Shaping a minibinder for a peptidylprolyl isomerase

A tryptophan is the most distinctive residue of this site on the target, a peptidylprolyl isomerase. It sits among tyrosines, phenylalanines and aliphatic side chains in a largely hydrophobic pocket, and the binder is a 64-residue helical miniprotein. All structures and binding effects described here come from computation rather than from measurements at the bench.

Target sequence: MSELKIEKIAPGDGKTFPTVGSLVTIHYEGTLENGKKFDSSRDRGKPFQTYIGVGQVIKGWDQGIPTLSLGEKAKLTIPGPLAYGPRGFPGLIPPNATLIFEVELLGIDN

Starting binder: LEYLIEQIRMAVEIFEERKGKDSREARAARRRFDRLIRERASRAELQAHLDHVVSLIVDQFGLV

Structure prediction before any mutation:
């Protein structure tokens, strides 16, 4: 089974990390492996907020985001089983697609 | 064609769940889907509605 890959783009503070159930504030851009963008919080002009580690987002985010410190930018390469799996998302994400997210962790409320 | 119809059904259901079944936009999306099925709409018309509903979900709620 393919594993989550995390590539650090820019450092965070190295000290403040999300915990299970933290409310995180994130800018992201999501693309398929072929480079096709399927979503971007930056295009909407508003950061995304979610509770992390509790199943409100895809597994790849729940596993990957807690490894980032406040302010960090990273690229998450998320294999299908940790994303939308064999069903995909209607009209945008094919079955078993690997997703690539460029994320910036803007805020953490522990 | 059956696959495309199922994809639209799924997208409308997702939008209804996120926006609220009673919202004006969700009711409009459901009514257009039902009409397209009743009238045996073309593949192009069905695809256009799928694209529309998906864009509503992505623009209003994101995809994560």
């Amino acid at each position: 089974m393919s594993e989550l890959k995390i590539e650090k783009i820019a450092p965070g503070d190295g000290k403040t990390f999300p915990t299970v159930g933290s409310l995180v504030t994130i800018h992201y851009e999501g693309t398929l492996e072929n480079g096709k963008k399927f979503d971007s919080s930056r295009d909407r002009g508003k950061p995304f907020q979610t509770y992390i580690g509790v199943g409100q987002v895809i597994k790849g985010w729940d596993q990957g985001i807690p490894t980032l410190s406040l302010g960090e930018k990273a690229k998450l390469t998320i294999p299908g089983p940790l994303a939308y799996g064999p069903r995909g998302f209607p009209g945008l994400i094919p079955p078993n697609a690997t997703l690539i997210f460029e994320v910036e962790l803007l805020g953490i409320d522990n | 064609l059956e696959y495309l119809i199922e994809q639209i059904r799924m997208a409308v259901e997702i939008f209804e769940e996120r926006k609220g079944k009673d919202s004006r936009e969700a009711r409009a999306a459901r009514r257009r889907f039902d009409r397209l099925i009743r009238e045996r709409a073309s593949r192009a018309e069905l695809q256009a509605h799928l694209d529309h509903v998906v864009s509503l979900i992505v623009d209003q709620f994101g995809l994560v």

The tryptophan is target W61. Binder V64, the C-terminal residue, rests against it and against target Y28, F48, V57 and F101. Next door in the same tail, binder L63 reaches target F38, D39 and Y84. The binder's first and third helices meet a target loop running from F89 to L92. Every edit below is in the binder, and each mutant is made from and compared with the template, meaning the best design so far.

The first mutant combines A11N and L50S, and the modelled interaction gets much weaker. In the template, A11 in helix 1 touches target P90, and L50 in helix 3 touches target G91. The mutant cannot be placed reliably, so its contacts are unknown. Both edits put polar groups against a loop with little side-chain polarity to answer them, but their effects cannot be separated.

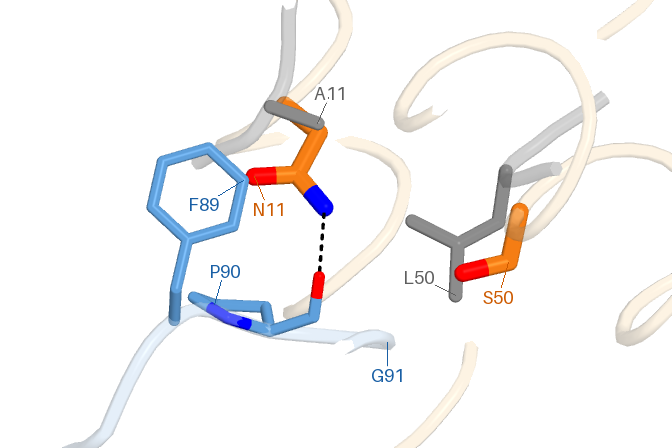
A11N and L50S by target F89, P90 and G91, with old side chains in gray, new ones in orange and target residues in blue. In every panel, a dashed line is a polar contact in that particular model; a bond that most other predictions lack is treated as absent in the text.

With R18L, the modelled interaction stays about the same. Neither arginine nor leucine at this helix 1 position makes a lasting contact with the target, which probably explains why removing the charge matters so little.

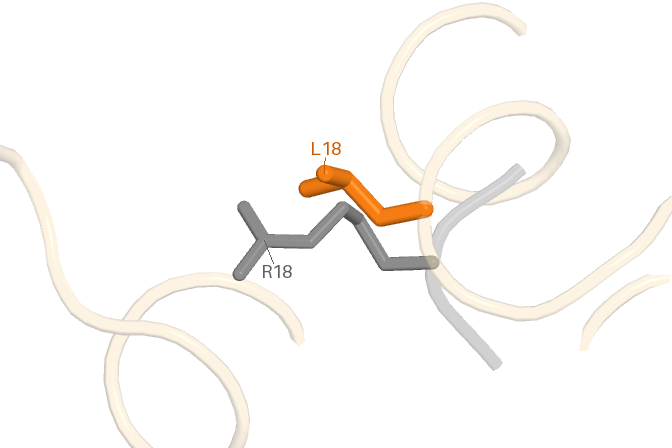
R18L, with no target residue near enough to draw.

M10L leaves the modelled interaction essentially level. Methionine in helix 1 lies against target P90, and leucine does too. One nonpolar side chain seems to cover the proline ring about as well as the other.

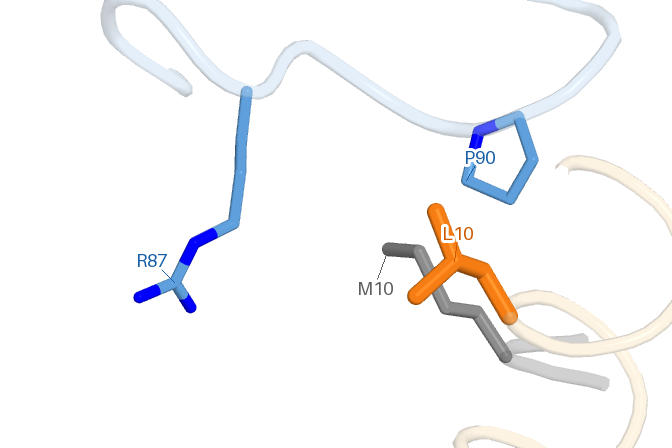
M10L with target R87 and P90.

Next come I8V and V58K together, and the modelled interaction hardly moves. Binder position 8 has no persistent target contact either way. In helix 3, K58 keeps the valine's contact with target D39 and its backbone hydrogen bond to target R44, and adds a hydrogen bond to the backbone of target F38. Meanwhile binder L63 loses touch with target Y84, L92 and I93, so gains and losses may cancel. Neither edit is kept.

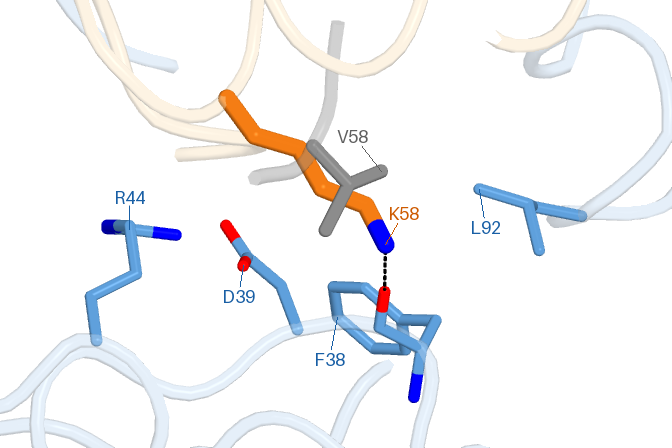
V58K with target F38, D39, R44 and L92.

L63N makes the modelled interaction weaker. The tail leucine touches target F38, D39, Y84, F89, L92 and I93, with a backbone hydrogen bond to D39. The asparagine mutant has no dependable pose. Its amide is close to leucine in size but needs hydrogen-bond partners, which these mostly nonpolar surroundings probably supply poorly.

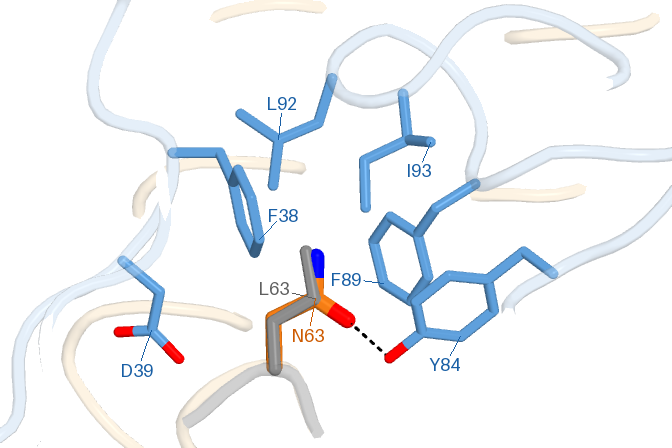
L63N among target F38, D39, Y84, F89, L92 and I93.

For M10Q, there is no real change in the modelled interaction. Glutamine still leans on target P90, presumably through its methylene groups. Since methionine, leucine and glutamine all serve, binder position 10 appears to tolerate some variety in shape and polarity.

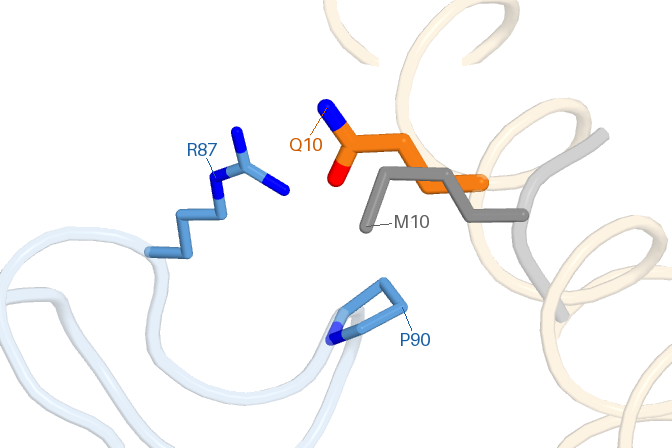
M10Q with target R87 and P90.

The modelled interaction gets far weaker with A11R. Alanine offers just a methyl group to target P90, and with arginine the binder has no trustworthy placement. A long, charged side chain likely cannot fit where helix 1 runs so close to the loop. That would also fit the earlier mutant containing A11N, though only here is position 11 changed alone.

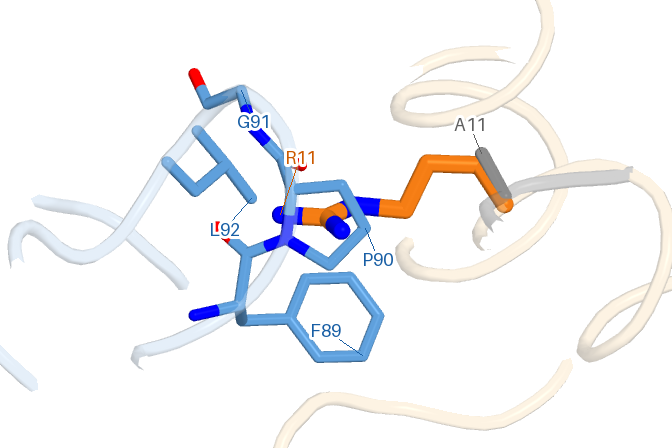
A11R, overlaid on the template's pose, with target F89, P90, G91 and L92.

Pairing V54W with G62W weakens the modelled interaction sharply. Binder V54 in helix 3 sits against target L92, while G62 in the tail only grazes target Y28, D39 and R44. The mutant's position is too uncertain to read contacts from. Either tryptophan could crowd the interface, and losing glycine could restrict how the tail bends, so neither edit can be singled out.

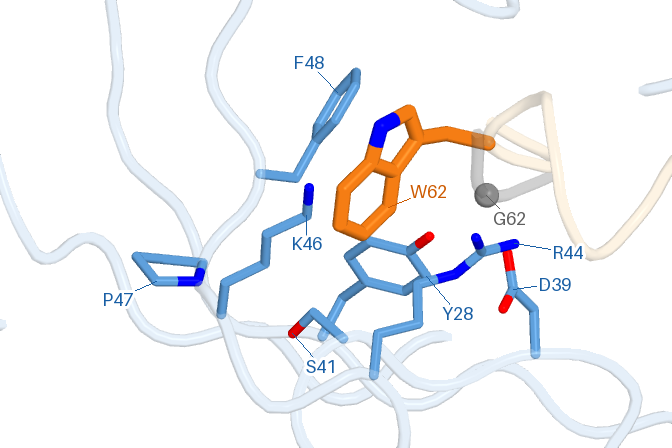
G62W near target Y28, D39, R44 and F48.

V64L gives a weaker modelled interaction. The terminal valine nestles among target Y28, F48, V57, W61 and F101 and makes a backbone hydrogen bond to target Y84. No reliable pose emerges for leucine. Both side chains are hydrophobic, so shape is the likely issue: leucine is longer by a carbon and branches farther from the backbone.

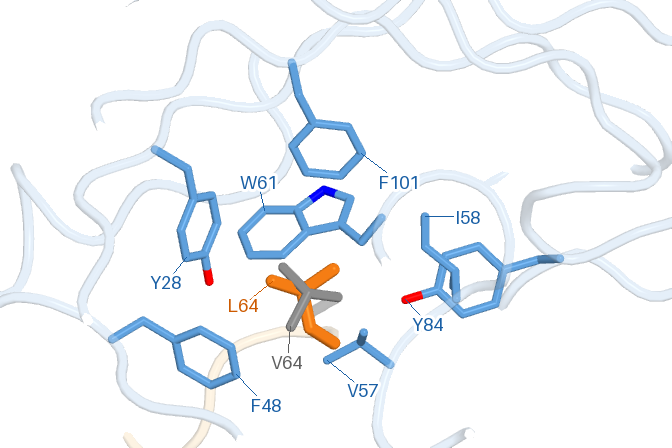
V64L among target Y28, F48, V57, W61, Y84 and F101.

After D59E, the modelled interaction is about where it was. Both acids, in helix 3, merely brush target R44, so the extra reach brings no firm charge pairing. Binder L63 also slips away from target Y84 and I93, at no evident cost.

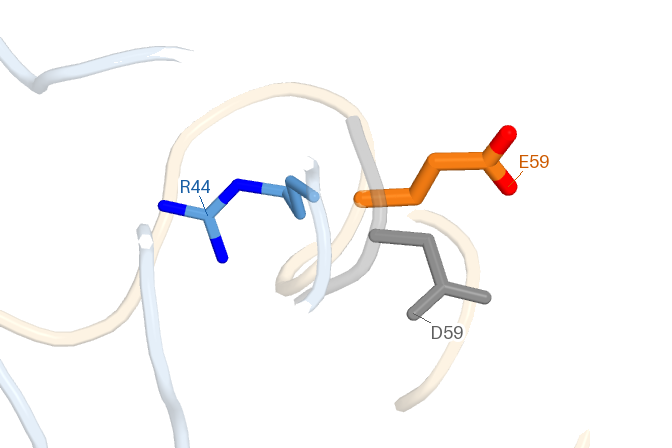
D59E beside target R44.

With Q7T, the modelled interaction gets weaker. The glutamine in helix 1 lies along target P90, whereas the threonine mutant cannot be positioned with confidence. Threonine may be too short to cover the proline, and its branch next to the backbone is less suited to a helix.

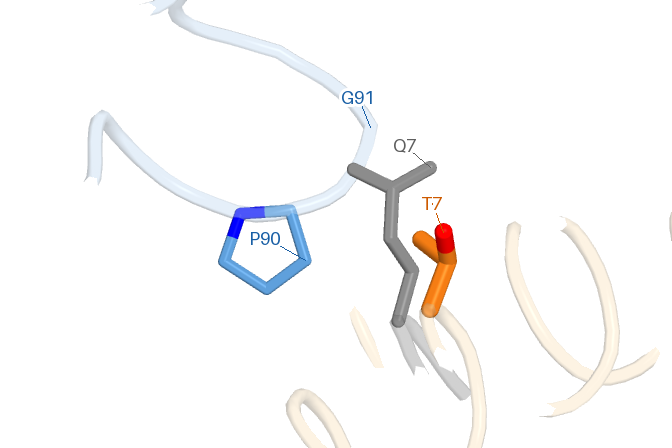
Q7T with target P90 and G91.

Q7R and V54A together also weaken the modelled interaction. The original side chains touch target P90 and L92 respectively, and the mutant's pose is uncertain. Arginine brings positive charge toward a loop that already carries target R87, while alanine removes nonpolar surface from beside L92. Either could be responsible.

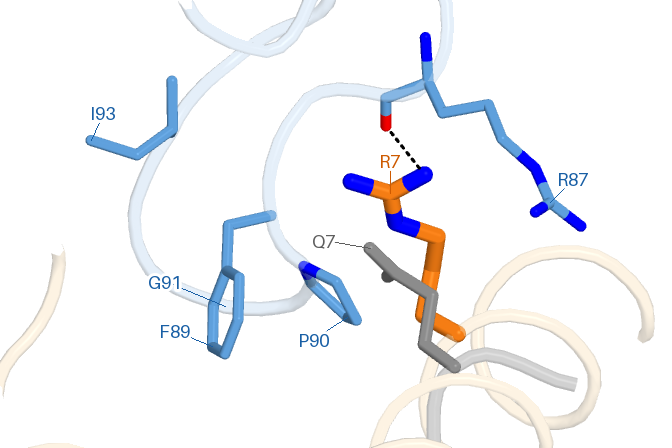
Q7R with target R87, F89, P90, G91 and I93.

L63F leaves the modelled interaction much weaker. Leucine's neighbors include the rings of target F38, Y84 and F89, so another aromatic might seem a natural match, yet the mutant finds no convincing placement. The rigid ring is probably too bulky for the space. Hydrophobicity alone does not appear to be enough here.

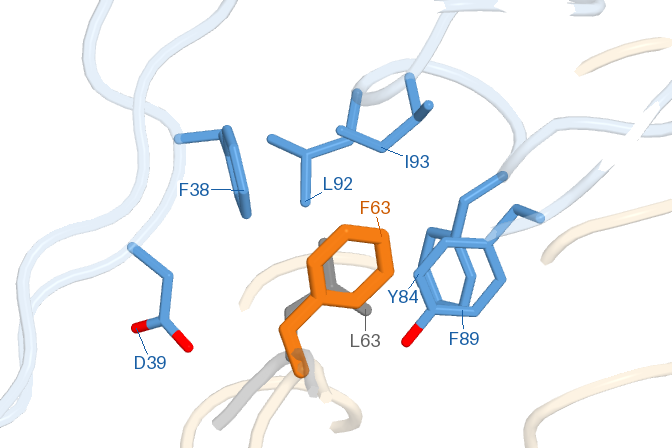
L63F among target F38, D39, Y84, F89, L92 and I93.

Under D59S, the modelled interaction holds steady. Serine skims target R44 just as aspartate does. With both a longer acid and a small neutral residue tolerated, the negative charge at binder position 59 seems to contribute little.

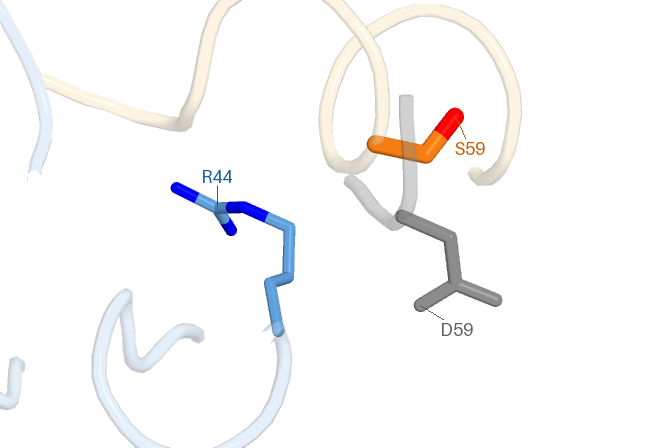
D59S beside target R44.

L63V makes the modelled interaction much stronger. Valine keeps the contacts with target F38, D39, Y84 and F89 and the backbone hydrogen bond to D39, while giving up target L92 and I93. A shorter contact list does not itself explain the gain. One inference fits asparagine, phenylalanine and valine alike: this spot prefers a compact nonpolar group, which may let the tail seat more comfortably. This mutant becomes the template.

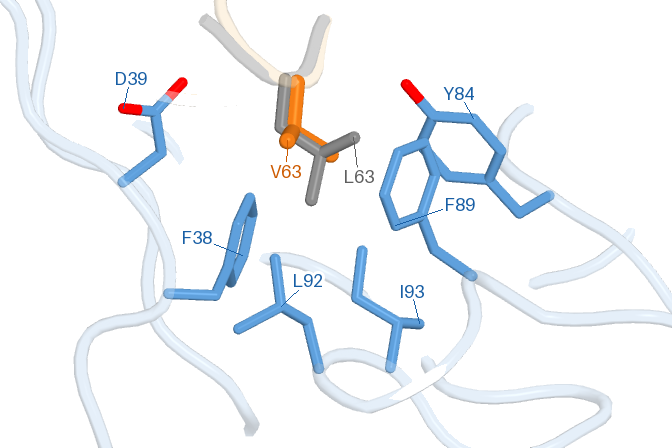
L63V among target F38, D39, Y84, F89, L92 and I93.

On the V63 template, E17A and V58K together make the modelled interaction stronger. Binder position 17 in helix 1 has no sustained target contact before or after. V58 in this template offers only its backbone hydrogen bond to target R44. Lysine retains that, hydrogen bonds to the backbone of target F38, and lies against target D39 and L92, while binder V64 loses contact with target F101.

The new contacts make lysine a tempting explanation, but E17A could contribute, for example by favoring the helix. V58K brought no gain earlier alongside I8V and L63, and both the partner edit and the template differ now, so the cause stays open. Both edits join the template.

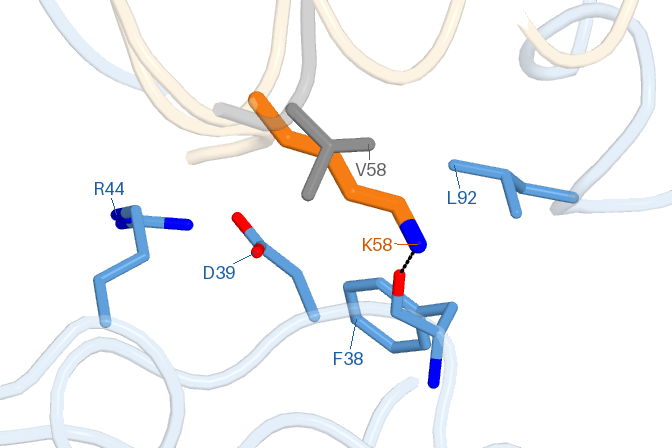
V58K with target F38, D39, R44 and L92.

With K58H, the modelled interaction becomes far weaker. Histidine touches target D39 and hydrogen bonds to it, and binder V64 regains target F101. However, the hydrogen bonds to the target F38 backbone and to R44 disappear, along with the L92 contact. Valine and lysine both preserve the backbone bond to R44, so the histidine ring may be shifting this part of helix 3 out of position.

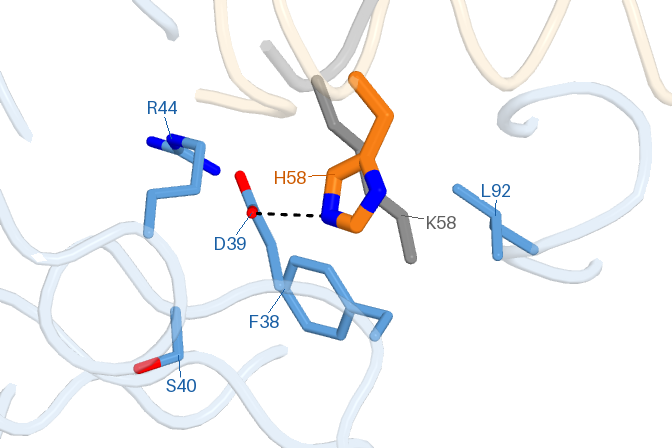
K58H with target F38, D39, S40, R44 and L92.

The best design overall carries E17A, V58K and L63V, and its modelled interaction is much stronger than that of the starting binder, with a confidently predicted interface.

Final binder: LEYLIEQIRMAVEIFEARKGKDSREARAARRRFDRLIRERASRAELQAHLDHVVSLIKDQFGVV

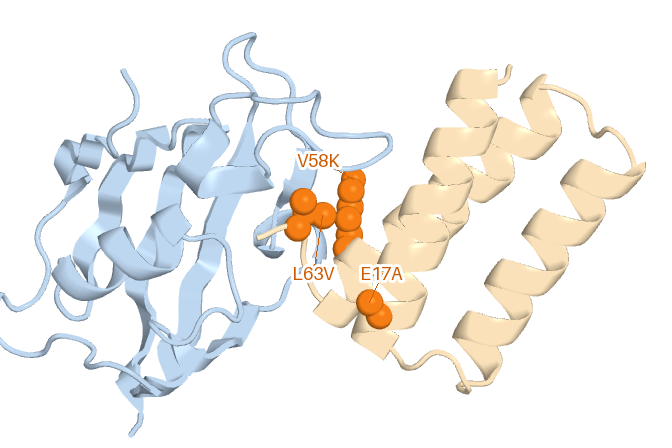
The whole final complex, with the target in pale blue, the binder in pale orange and the side chains that differ from the start as orange spheres.

For this target, the predictions favor a tail ending in compact hydrophobic residues. Binder V63 fits against target F38, D39, Y84 and F89, and V64 enters the pocket formed by target Y28, F48, V57 and W61. The tail's backbone also hydrogen bonds to target D39, Y84 and I58. Valine is preferred to leucine at both positions, and asparagine and phenylalanine are disfavored at 63.

On the helices, the predictions favor keeping binder Q7 and a small A11 against target P90, with I14, V54 and I57 providing nonpolar cover for target F89 and L92. At binder position 58, the best design has a flexible lysine that reaches the target F38 backbone while retaining the backbone bond to R44. Avoid histidine there, threonine at 7 and arginine at 11, and be wary of tryptophans at 54 and 62 together. Binder positions 10, 18 and 59 accept the substitutions tried, with no predicted gain.